# Minibinder mutations against DNA phosphorothioation-associated protein 4

The target is DNA phosphorothioation-associated protein 4 from Chloroflexota.

Target sequence: MTETELSRSDRVNIDDAVMQIYEDLTKDTNIEQSPFKTYKDVFMFAACLGYRNGSRRQLSSGKKQTIRREVFTENDFSLLKAIAISATRDVDILLHLGDILTIAEEYAHAGIQDLKVHLLGEHGHPLWNLVDLINSTYRRNK

Starting binder: MSEEEFKKLPPDVRKLVEEIREAAKKYSGYAMLLLLVSSGKILPEAKEALKELAEKGKRESKKLAKLVEKEEKWAKERAKRR

A model of the two together, with the target as the first chain:
Amino acid sequence: MTETELSRSDRVNIDDAVMQIYEDLTKDTNIEQSPFKTYKDVFMFAACLGYRNGSRRQLSSGKKQTIRREVFTENDFSLLKAIAISATRDVDILLHLGDILTIAEEYAHAGIQDLKVHLLGEHGHPLWNLVDLINSTYRRNK
Amino acid sequence: MSEEEFKKLPPDVRKLVEEIREAAKKYSGYAMLLLLVSSGKILPEAKEALKELAEKGKRESKKLAKLVEKEEKWAKERAKRR
């Protein structure tokens, strides 16, 4: 079947198997435990993390959740386009938004696992470890 | 794209690709930090540093957008030529 080409450019797919991580990071009004406002923000962070680690992972063949393309800002797309060019060294990739989004999905799918480990670790959220480091540095000067 | 295919691109396009790769590495780090940090416990000094980082990130994002726009225009023009 070749009909799947028409549906790739209007949304970003998230593997349902990792959707709980997205929910855990956004569902709570307490910013200390859920530091991201939207699923798109989690996706963008995970994509950047995967990109920086050099890790891409194909989504499974199972159920997908989606983020509509319209949720992403122009700045988001500029970064995803640059990541796609970086990954492929193919300037013509800019003519194929669907391929750009697929690359982003794969980086995010790899990165979401590392994000889980670093931010939802032993004592709740690794974000507090970064905050604590900054705070301890400034407290030490008092 | 293969190394051979990449080397066939005009030199200015190859340079722009490398500039975009460097910008992507730089800005992705700023984006992660800005997305990561949001806490009521951040000291005023750290908040000020994050504000400065956000301004740097905004400037880098604008620079990246311009680089991508140039490549996009080139790619569209290439696709139209016969």

All structures and binding effects here come from computation, not measurement.

## Binder helix 2 and the loop after it

The first mutant is A24E, at a helix 2 alanine that nestles against target Y51 and A82. With it present, the binder's hold is predicted to loosen, so the starting design remains the running best. The mutant can't be placed reliably on the target, but a plausible reading is that a longer, charged side chain doesn't fit where a methyl group does.

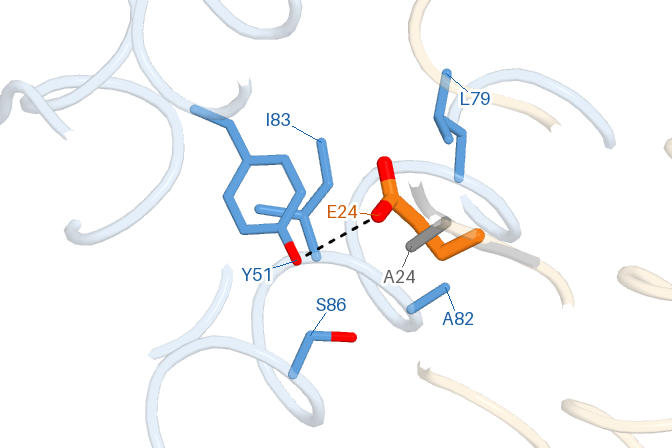
A24E, with the old side chain in gray, the new one in orange, and target Y51, L79, A82, I83 and S86 in blue. Here and below, any dashes link polar atoms that lie close in one sampled model; the description keeps to bonds found in a majority of the models.

Further along helix 2, L35I changes a leucine lying against target D41, M44 and F45. This mutant performs far better in the predictions and becomes the running best. Isoleucine keeps those partners and adds target F36. The two side chains are the same size, so the gain probably comes from shape, with the branch now closer to the backbone.

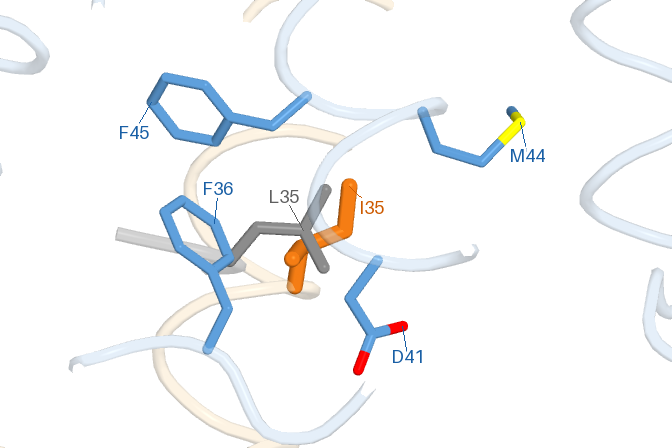
L35I among target F36, D41, M44 and F45.

I35V shortens that isoleucine, while S61F replaces a helix 3 serine that grazes target N75. Together they sharply reduce predicted binding. Valine keeps target F36 and D41 but loses M44 and F45, and the phenylalanine meets target N75 and L79. An underfilled hydrophobic site is a likely cause, though the added ring could also be responsible.

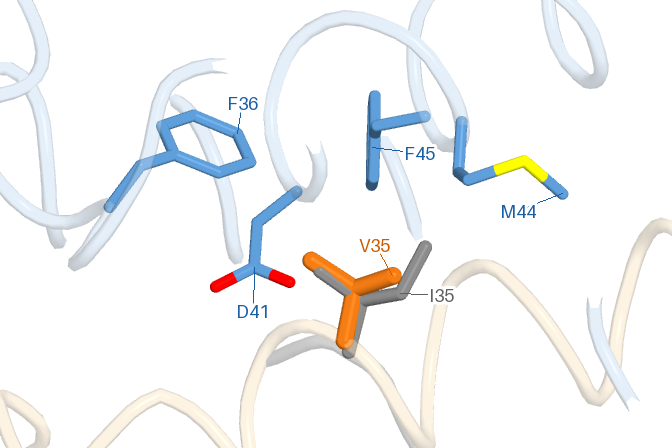
I35V beside target F36, D41, M44 and F45.

Next come K25Y and A79I. The helix 2 lysine rests on target Y51 and hydrogen bonds to R52 through its backbone, while the helix 3 alanine only just reaches target L95. When both mutations are introduced, the modelled complex is much weaker. Tyrosine keeps the old contacts and adds packing on target R52, and isoleucine settles onto target L95. Binder Y30 loses a hydrogen bond to target Y138, but the local contacts don't explain the drop.

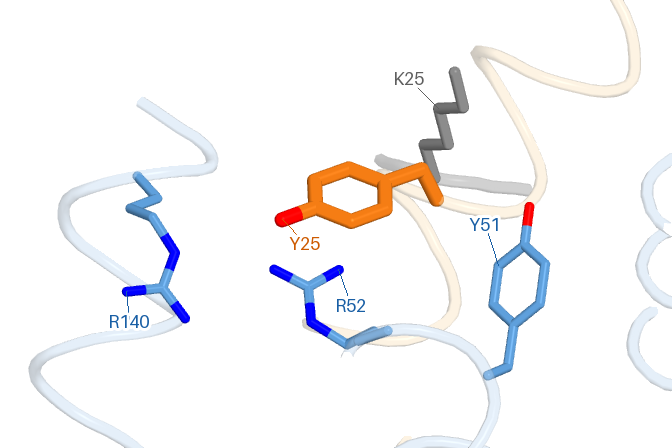
K25Y with target Y51, R52 and R140.

K41I sits in the loop after helix 2, where the lysine hydrogen bonds to the backbone of target T26, S34 and F36 and lies along I31, P35 and F36. With this mutation, the hold is expected to loosen greatly. Only the contact with target P35 survives at this position. Isoleucine has no side-chain donor for backbone carbonyls, which probably accounts for the loss.

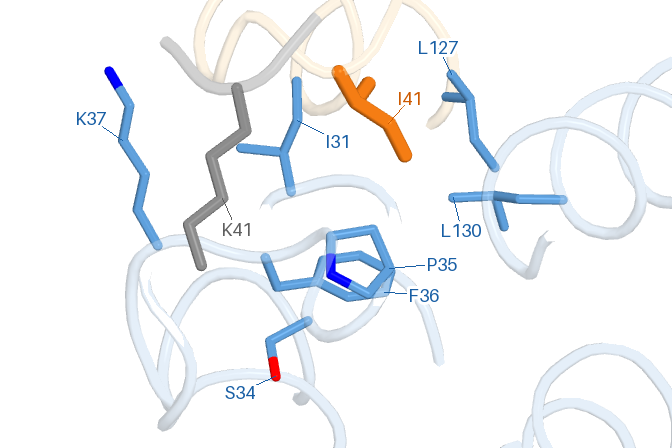
K41I near target I31, S34, P35, F36 and K37.

## Around the target's V91 and R52

L43D changes a loop leucine touching target W128, and E71L a helix 3 glutamate touching target L94. The pair is predicted to outperform the running best, and both mutations carry forward with L35I. The aspartate has no stable target contact, while the new leucine reaches target I85, V91 and L94. Binder L36 and I42 also pick up target L127. Leucine plausibly suits its greasy surroundings better than glutamate, but neither mutation is tested alone.

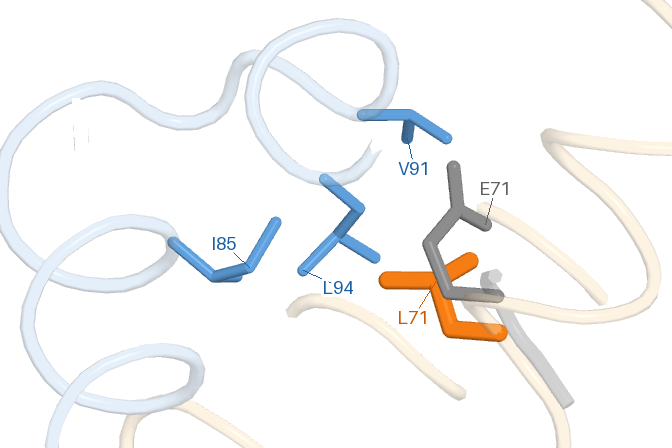
E71L against target I85, V91 and L94.

Back on helix 2, G29V adds a side chain where glycine skims target R52, I134 and Y138. In this binder it doesn't appreciably alter predicted binding, and the running best stands. Valine packs against those same residues, but hydrogen bonds from binder K26 to target Y138 and from binder S28 to target R52 disappear. The gains and losses may cancel.

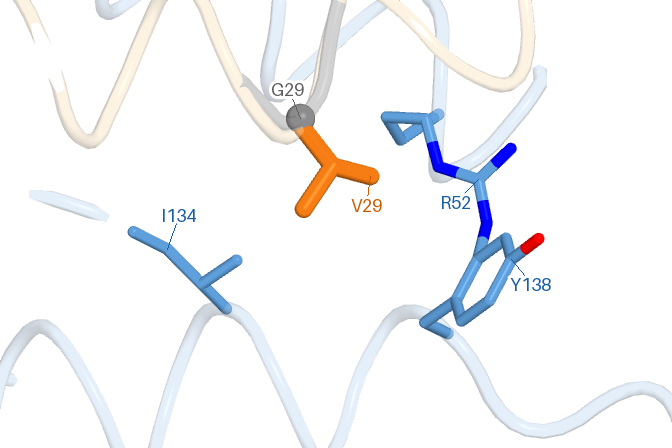
G29V facing target R52, I134 and Y138.

Y27F and S28I lie just before that glycine. The tyrosine touches target L79, and the serine sits against target C48, Y51 and R52, hydrogen bonding to the last. With both introduced, the computed complex is about as tight as before, so neither is kept. Each new residue retains the old packing partners, which suggests that the hydroxyls are dispensable or that extra hydrophobic surface compensates for them.

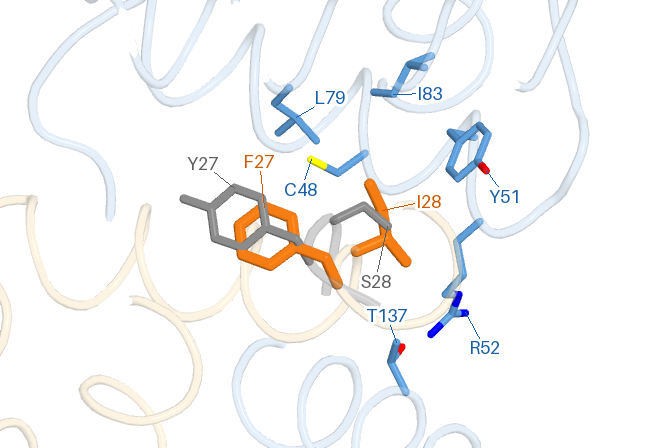
Y27F and S28I with target C48, Y51, R52 and L79.

## Along the faces of helices 2 and 3

I20W and I35K replace two helix 2 isoleucines, the first against target A82 and I85, the second against target F36, D41, M44 and F45. This mutant is predicted to perform far worse than the running best. No trustworthy bound arrangement emerges, so there are no new contacts to read. Tryptophan may be too bulky, lysine may be costly to bury, or both.

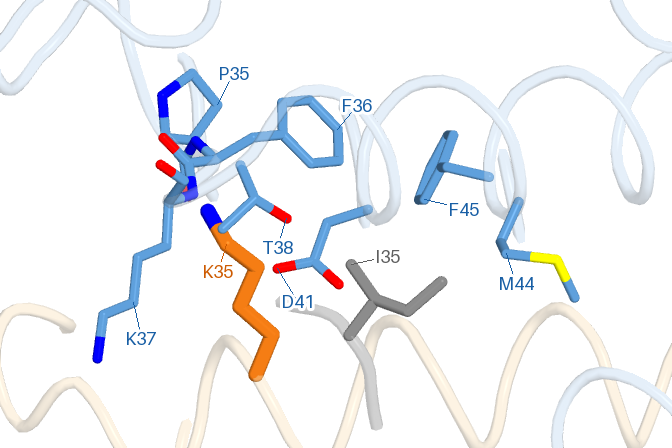
I35K, with the mutant laid onto the earlier design's pose, near target F36, D41, M44 and F45.

R21N removes a helix 2 arginine that touches target I85, S86 and the similarly charged R89. It comes with E72R, at a helix 3 glutamate that forms a salt bridge with target K81 and touches L94. The pair leaves predicted binding essentially unchanged and isn't carried forward. Asparagine hydrogen bonds to target S86, while the new arginine keeps target L94 but loses the bridge. Relieving a repulsion may offset giving up an attraction.

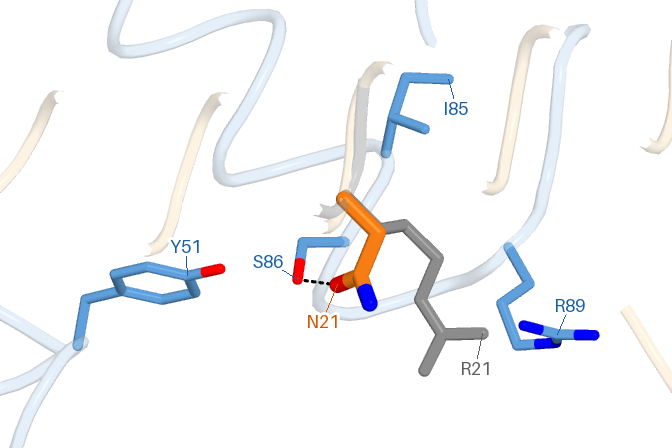
R21N beside target Y51, I85, S86 and R89.

Y30V and I35R are both on helix 2. The tyrosine's backbone hydrogen bonds to target Y138, and the isoleucine occupies the patch around target F36 and F45. When these mutations are introduced, the modelled complex is weaker. Valine makes no lasting contact. Arginine keeps target D41, M44 and F45 and forms salt bridges with D41 and D76, but it loses F36 and approaches the positive K40. The bridges apparently don't cover the combined cost of the two changes.

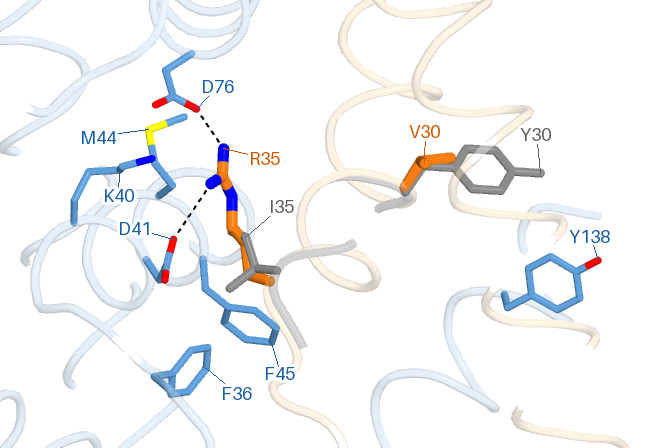
I35R and Y30V with target F36, K40, D41, M44, F45, D76 and Y138.

G29V returns, now with L33A. Both original helix 2 residues lightly brush target I134, and the glycine also skims R52 and Y138. Provided both mutations are present, the hold is predicted to tighten, making this the running best. Valine packs against target R52, T137 and Y138, while alanine still hardly reaches I134. Binder K25, Y30 and L36 gain contacts with target K142, Y138 and P35, respectively. Since G29V alone is neutral on the same background, L33A makes the difference here, perhaps by letting the helix settle differently. Whether it would help without the valine is untested.

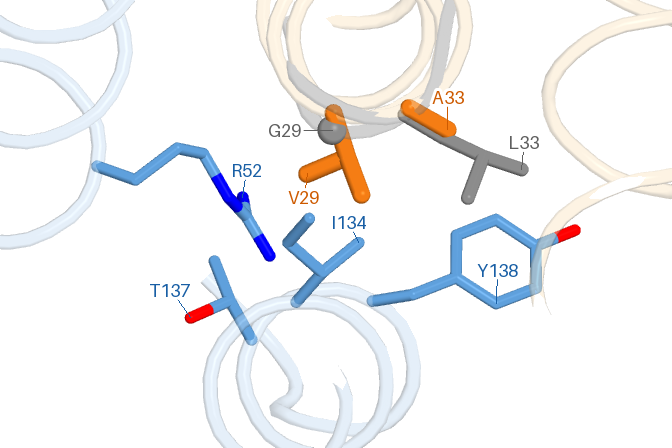
G29V and L33A near target R52, I134, T137 and Y138.

M32L and L36D are a turn apart on helix 2. The methionine spans target F45, C48, L49 and I134, and the leucine touches target P35, F36, F45 and L130. The pair greatly reduces computed binding. The binder shifts on the target, with its L32 keeping only target I134 and its D36 trading the hydrophobic partners for a salt bridge to target K37. Losing so much nonpolar packing is the likely cause, though the blame can't be divided between the mutations.

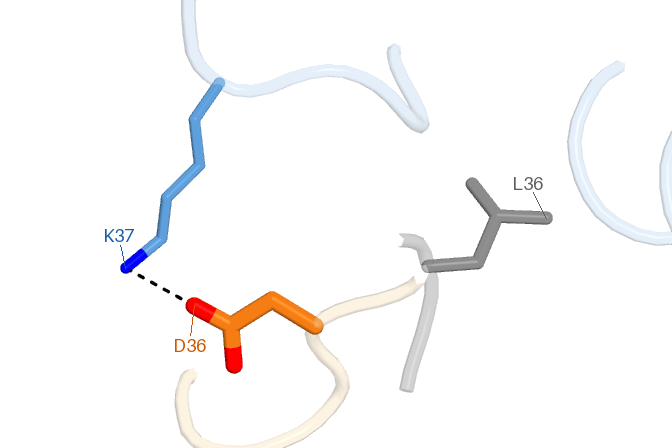
L36D and target K37, with the old binder laid onto the new pose.

## The rim of the interface

Y30F on helix 2 and L53F on helix 3 both change residues that lean on target Y138. In the predictions this mutant performs on par with the running best, which stays. Both phenylalanines keep that contact, and binder F53 adds target I134 and N135. This area seems to tolerate the rings without rewarding the extra contact.

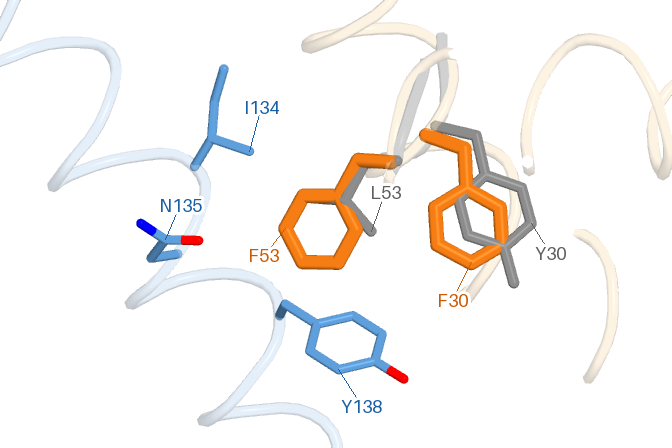
Y30F and L53F around target I134, N135 and Y138.

F6Q removes a helix 1 ring lying on target R89, while S28F enlarges the helix 2 serine next to target C48 and Y51. Together they reduce predicted binding. Glutamine finds no steady partner, and binder E3 loses its salt bridge to target R89. The new phenylalanine gives up target C48 and contacts Y51, R52, T137 and N141. Either helix 1 loses a useful foothold, or the ring fits poorly where isoleucine was tolerated earlier, or both.

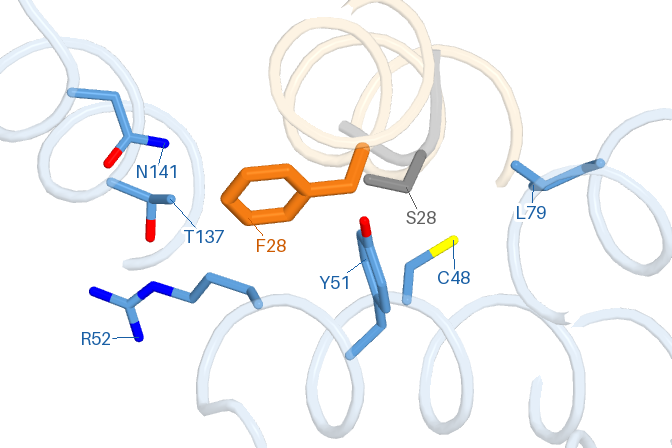
S28F among target C48, Y51, R52, T137 and N141.

S61A trims the helix 3 serine that grazes target N75. When it is introduced, the modelled complex is much the same in strength, and the mutation isn't kept. Alanine makes the same glancing contact, so the hydroxyl probably contributes little.

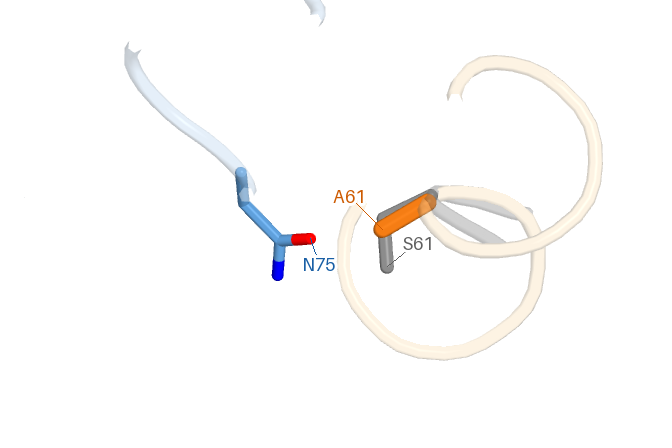
S61A next to target N75.

## The whole interface

The best design overall is the G29V and L33A mutant, which also carries L35I, L43D and E71L. It is predicted to bind far better than the starting design, and its interface is modelled with confidence.

Final sequence: MSEEEFKKLPPDVRKLVEEIREAAKKYSVYAMALILVSSGKIDPEAKEALKELAEKGKRESKKLAKLVEKLEKWAKERAKRR

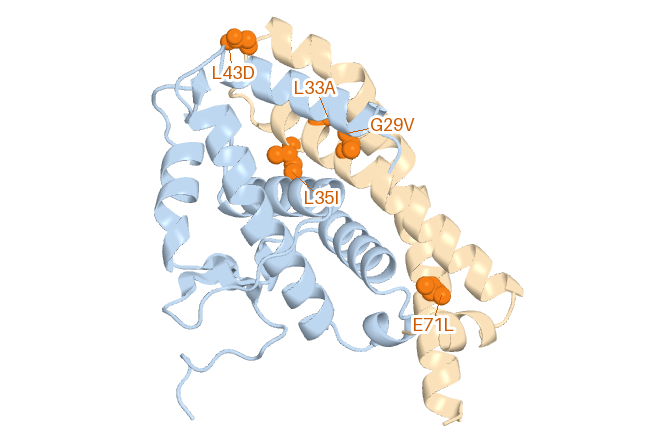
The final complex, with the target in pale blue, the binder in pale orange, and side chains that differ from the start as orange spheres.

The predictions favor a closely fitted hydrophobic face on binder helix 2. The clearest preference is isoleucine at position 35, against target F36, M44 and F45, with binder M32 and L36 alongside. They also favor a small residue at binder position 24, and valine at 29 combined with alanine at 33. In the following loop, they favor keeping K41 to hydrogen bond with the target's backbone. On helix 3, leucine at 71 appears to suit target I85, V91 and L94, although its benefit is seen only together with L43D.

The main things to avoid are glutamate at binder position 24 and a nonpolar replacement for K41. Mutants that shorten I35 or put a charge at 35 or 36 also have weaker predicted binding, even when new salt bridges form, though each carries a second mutation. Added bulk elsewhere brings no dependable gain, so the predictions favor matching the target's shape and chemistry over simply touching more of it.